Scientist: How does a small helical protein grip a surface where greasy side chains lie among charged and polar ones? That is the problem on the STAS domain-containing protein from Insolitispirillum peregrinum.

The target sequence is MVEINRSGTEIRLTFDRRQTLAEAEQTKDHLMAALSAGDVQTVWLDCMPTDEMDISFLQLLLAARKMGQARGIAVSLTAPATDALADTLARAGLARPGDGGKGWFDSFWAGGQG

The starting binder, our first parent sequence, is MRREIIEIREEVLESDEDSETLLEILEELSDIVAKRPGEDYDFLGSAAEELIEIFEEGRFSSERIRANLLAVIDLAEWYEQR

Colleague: All the structures and binding effects here are computed predictions, not measurements.

Scientist: Take the binder mutant D42E/N68D/Y79L. D42 grazes the target's M67, N68 hydrogen-bonds to its Q59 and A92 backbone, and Y79 rests on its K28. What is the expected effect?

Colleague: Essentially none, so the parent sequence stays. E42 settles against M67, D68 touches A92 without those hydrogen bonds, and L79 has no lasting contact. Gains and losses may cancel.

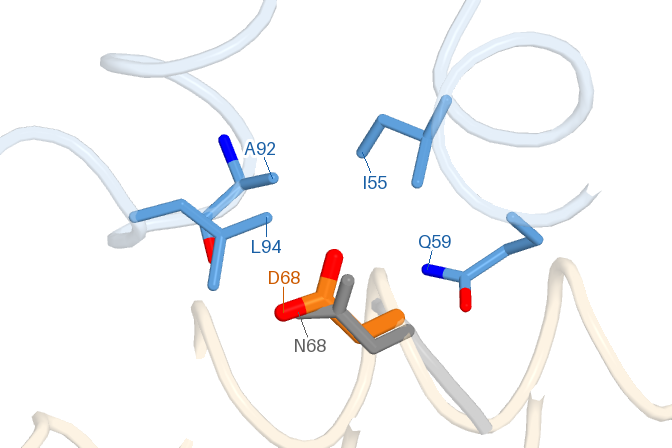
N68D near the target's Q59 and A92, with the old side chain gray, the new one orange and target residues blue. Each close-up shows one of several predicted models, with close polar atoms joined by dashes; the description keeps to bonds found in a majority of the models.

Scientist: W78, on the binder's fourth helix, lies against the target's A24 and E25. Does W78M make a weaker binder?

Colleague: No, a stronger one is predicted, and this becomes the parent sequence. Methionine touches the same residues, so the contacts don't explain the gain. A flexible chain may fit more easily than a rigid ring.

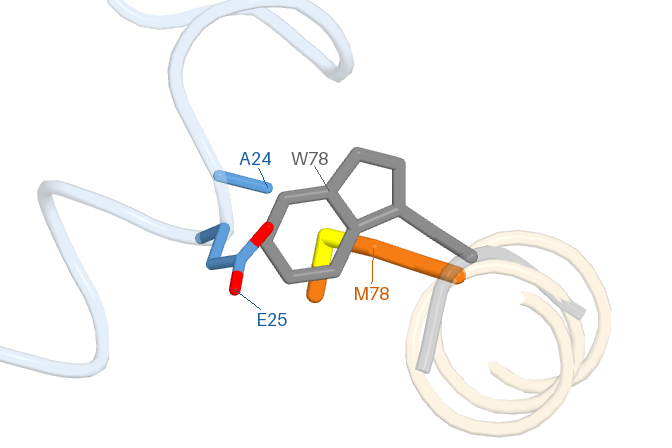
W78M beside the target's A24 and E25.

Scientist: On the third helix, E39 touches the target's M32, while F43 nestles among its K28, L31, M32, L60, A63, A64 and M67. Would E39I/F43L leave binding unaffected?

Colleague: No, predicted binding drops. I39 still meets M32, but L43 misses L31, L60 and A64, and the binder's A47 loses the target's A63. Leucine probably underfills the pocket, though either mutation could contribute.

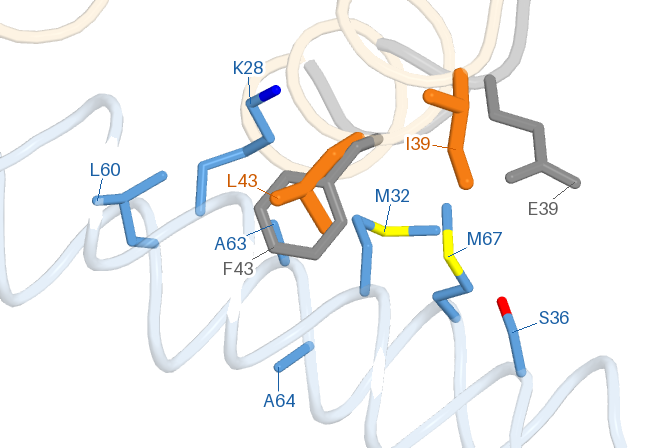
E39I/F43L with the target's M32, L60, A64 and M67.

Scientist: The binder's A47 sits against the target's Q59 and A63. Is A47R bad news?

Colleague: Yes, the prediction is weaker binding. Arginine hydrogen-bonds to Q59 and reaches the target's L62, but the binder's S46, E50 and L51 each lose a contact. Its bulk probably disturbs closely fitted helices.

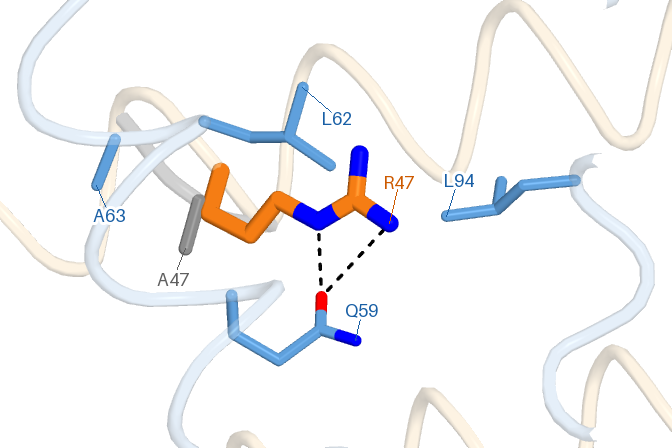
A47R near the target's Q59, L62 and A63.

Scientist: E50 touches the target's L62 and K66 and forms a salt bridge with its R65, near its like-charged D106. Does E50Y give the target a stronger partner?

Colleague: No, an equivalent one is expected, and it isn't kept. Tyrosine retains L62 and hydrogen-bonds to R65 and D106. Those bonds and the relief of repulsion may offset the lost salt bridge.

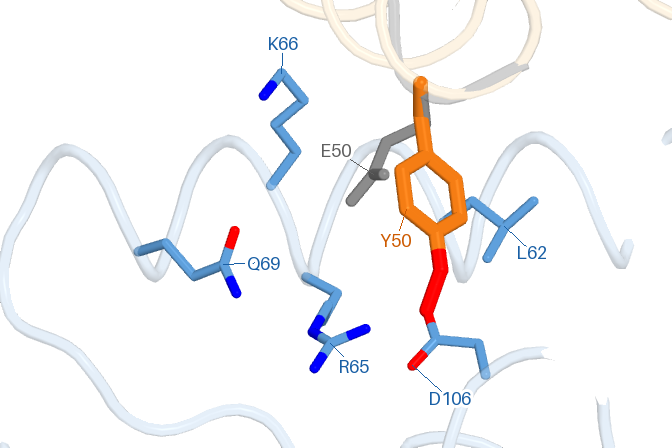
E50Y with the target's L62, R65 and D106.

Scientist: F43Y adds a hydroxyl to the ring lying among the target's L31, L60 and A64. Is that beneficial?

Colleague: No, it is predicted to be detrimental. Tyrosine keeps the ring's contacts and hydrogen-bonds to the backbone of L60 and A64, while the binder's A47 loses the target's Q59. Burying a hydroxyl in this greasy pocket may cost more than the bonds repay.

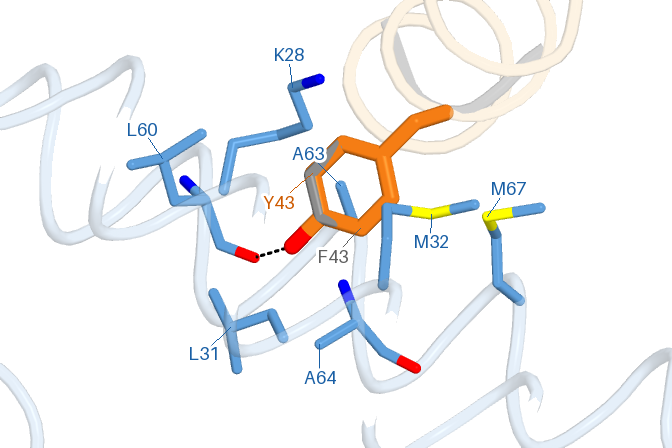
F43Y among the target's L31, L60 and A64.

Scientist: What should we expect from N68V, which replaces the amide bonded to the target's Q59 and A92 backbone?

Colleague: Much weaker predicted binding, with no dependable placement of the binder. Valine's side chain cannot hydrogen-bond, so it likely leaves those polar partners unsatisfied.

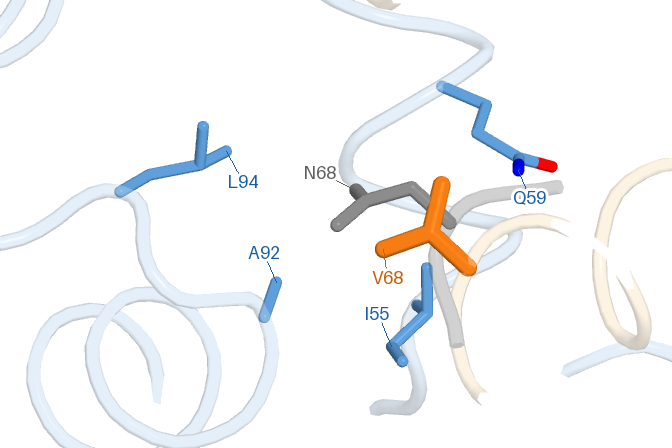
N68V near the target's Q59 and A92.

Scientist: F43 fills its pocket, S46 touches the target's A63 and K66, and the binder's loop residue F60 meets the target's F105. Does F43S/S46Q/F60W weaken binding?

Colleague: Yes, severely in the prediction, and the binder's position becomes uncertain. Serine would leave the pocket largely empty, a plausible cause, although the mutations can't be separated.

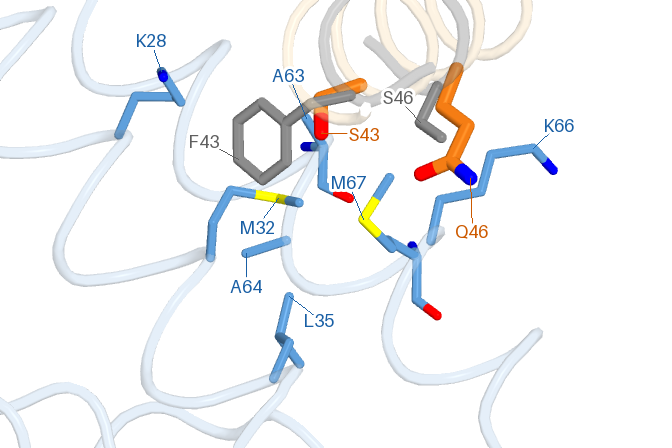
F43S and S46Q, laid onto the earlier design's pose, near the target's M32, A63 and K66.

Scientist: E50 pairs with the target's R65, E53 with its K66, and N68 bonds to its Q59 and A92. Would E50D/E53D/N68H leave binding as it is?

Colleague: No, it is expected to fall. D50 bridges to R65 and K66 but leaves the target's L62, and D53 loses steady contact. H68 hydrogen-bonds to Q59 and A92 and adds the target's I55 and L94. The shorter acids may reach less well, but this mutant alone can't assign blame.

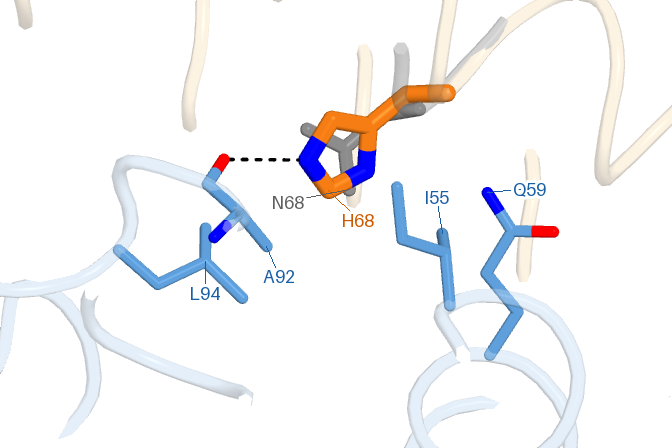
N68H with the target's I55, Q59, A92 and L94.

Scientist: The binder's R64 leans on G93 in a target loop. Is R64L bad news?

Colleague: Neither good nor bad, as modelled. Leucine also rests on G93. The binder's I54 gains the target's L94 and W104, while its F60 loses the target's F105. Arginine's charge seems dispensable.

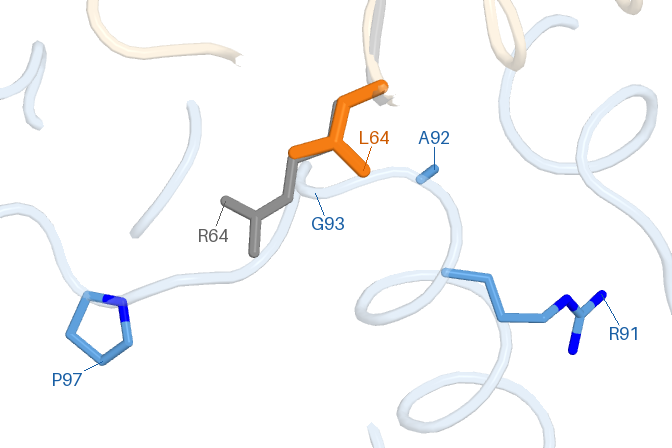
R64L beside the target's A92 and G93.

Scientist: With R64 still on G93, and A67 just brushing the target's I55, does R64M/A67N make a stronger partner?

Colleague: No, a comparable one is predicted, so the parent sequence stands. M64 touches the target's A92 and G93, while N67 only skims its I55 and R91. Both positions seem peripheral.

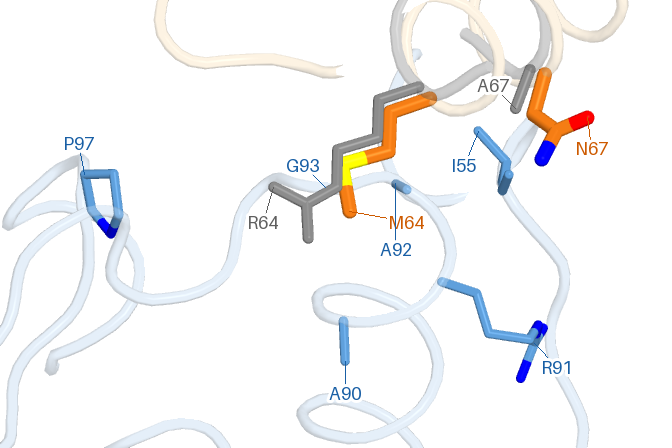
R64M/A67N near the target's I55, R91, A92 and G93.

Scientist: Next is F43Y/E53K/F60Y, changing the pocket ring, the acid paired with the target's K66, and the ring against its F105. Is it beneficial?

Colleague: No, it is computed to be highly detrimental, and no reliable complex emerges. F43Y was already unfavorable alone. Facing K66 with another lysine probably adds repulsion, while F60Y's share is unknown.

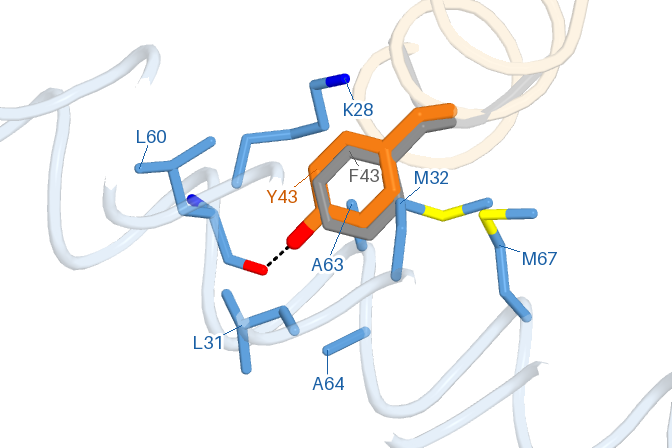
F43Y among the target's L31, M32, L60 and A64.

Scientist: The binder's terminal R82 forms a salt bridge with the target's E25 but sits near its positive K28. What is expected of R82S?

Colleague: No real change in predicted binding, and it isn't carried forward. Serine hardly reaches E25. Attraction and repulsion disappear together, perhaps balancing out.

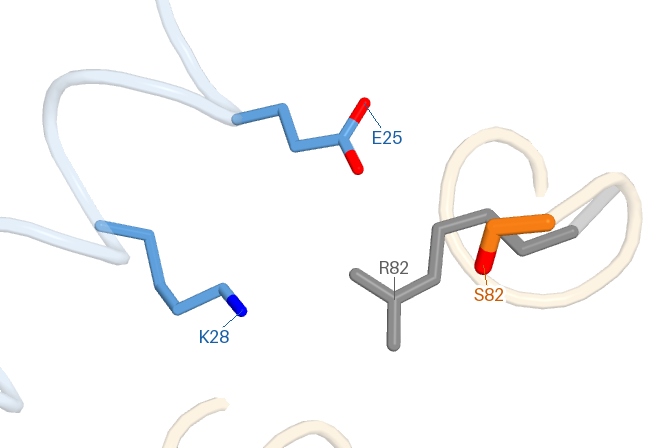
R82S near the target's E25 and K28.

Scientist: S46 touches the target's A63 and K66, and A71 its I55. Does S46A/A71T make a weaker binder?

Colleague: No, the prediction is a stronger one, and both mutations join the parent sequence. A46 adds the target's M67, and T71 spans its I55, S56 and Q59. The binder's E49 gains a salt bridge to K66, though some packing is lost elsewhere. Alanine may suit its nonpolar neighbors and threonine may fill spare room, but neither is isolated.

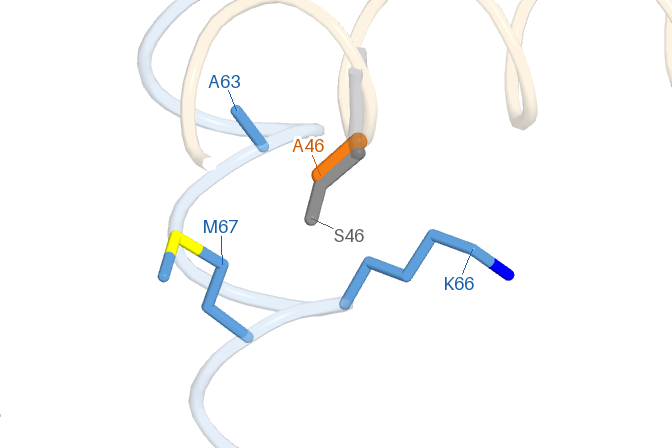
S46A beside the target's A63, K66 and M67.

Scientist: Would F43K, replacing the ring held among the target's L31, M32, L60 and M67, leave binding unaffected?

Colleague: No, predicted binding falls sharply, with no trustworthy arrangement of the pair. Lysine would give up the flat aromatic surface and bring charge into a greasy hollow, both probably costly.

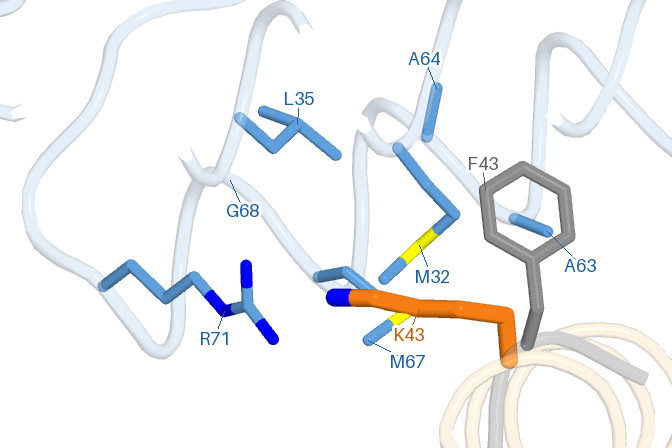
F43K, laid onto the earlier design's pose, near the target's M32, A64 and M67.

Scientist: E39 rests on the target's M32, and N68 hydrogen-bonds to its Q59 and A92. Is E39K/N68L bad news?

Colleague: Yes, very bad in the prediction, which cannot place the binder with confidence. Leucine, like valine, lacks a polar group, making N68L the likelier cause, though the charge reversal could contribute.

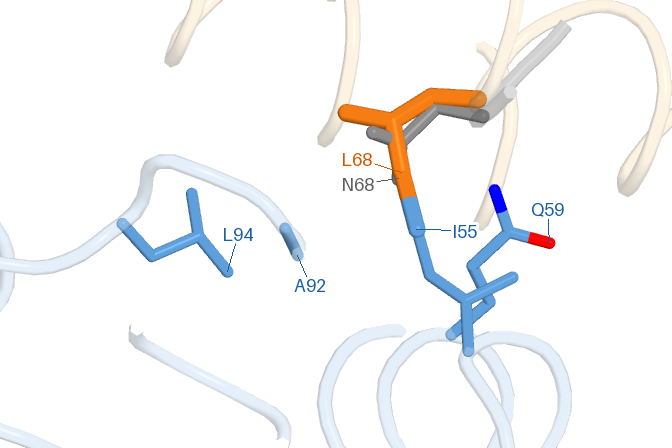
N68L near the target's Q59 and A92.

Scientist: The binder's K35 has no regular contact. R64 now hydrogen-bonds to the target's A90 backbone and touches its A92 and G93, while L75 meets its L21 and S56. Does K35R/R64S/L75I make a stronger partner?

Colleague: Yes, a stronger one is predicted, and it becomes the parent sequence. R35 stays clear of the target, S64 only grazes A92 and G93, and I75 keeps just S56. These thinner contacts don't explain the improvement, and no single mutation can claim it.

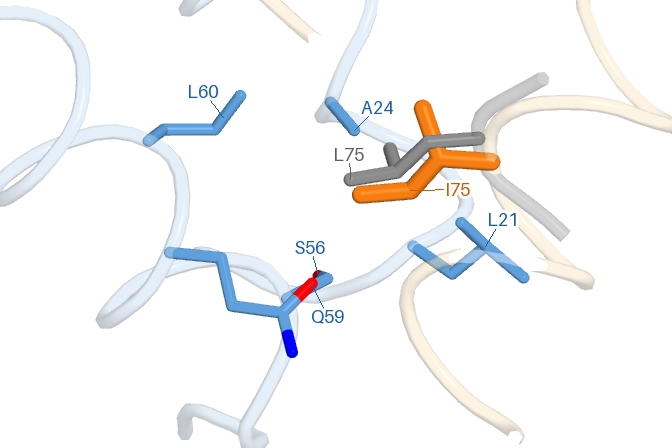
L75I with the target's L21 and S56.

Scientist: In this parent sequence, N68 has a backbone hydrogen bond to the target's Q59 and also bonds to its A92 backbone. Is N68H alone beneficial?

Colleague: No, it is predicted to be inconsequential, so asparagine stays. Histidine keeps those bonds, adds another to Q59 and touches the target's I55 and L94, while the binder's I75 loses the target's S56. It seems an adequate polar substitute, which points toward the aspartates in E50D/E53D/N68H, although the parent sequence differed then.

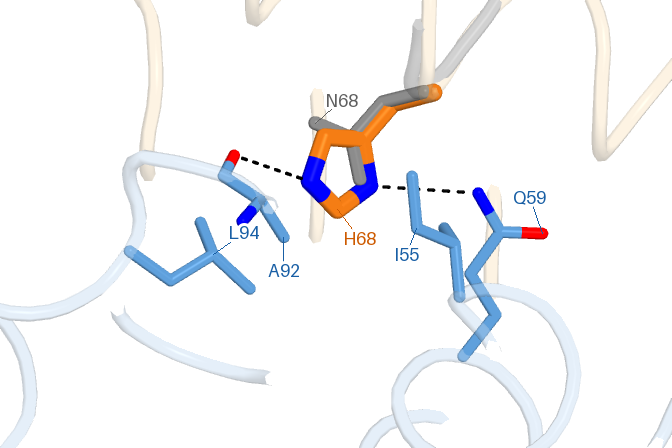
N68H among the target's I55, Q59, A92 and L94.

Scientist: Which design comes out best overall?

Colleague: The one carrying K35R/S46A/R64S/A71T/L75I/W78M, with a confidently modelled interface and far better predicted binding than the start.

Its sequence is MRREIIEIREEVLESDEDSETLLEILEELSDIVARRPGEDYDFLGAAAEELIEIFEEGRFSSESIRANLLTVIDIAEMYEQR

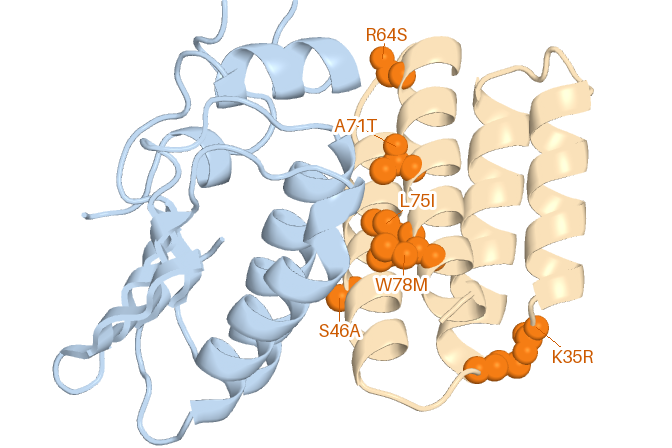
The final complex, with the target pale blue, the binder pale orange and side chains that differ from the start as orange spheres.

Scientist: So what does this target want from a binder?

Colleague: The predictions favor phenylalanine at binder position 43, in the pocket lined by the target's L31, M32, L60, A63, A64 and M67. Every mutant replacing it fares worse, even with tyrosine. At binder position 68 they favor a polar side chain, such as asparagine or histidine, facing the target's Q59 and A92 backbone. Valine or leucine there is best avoided.

Around these anchors, they favor a small residue at binder position 47, methionine over tryptophan at 78, and alanine at 46 together with threonine at 71. Glutamates near the target's K66 look worth keeping, since mutants that shorten them or reverse a charge do worse, albeit alongside other changes. Binder position 50 also accepts tyrosine, and 64 and 82 appear tolerant. Above all, avoid emptying or charging the pocket, or crowding the helices for the sake of an extra hydrogen bond.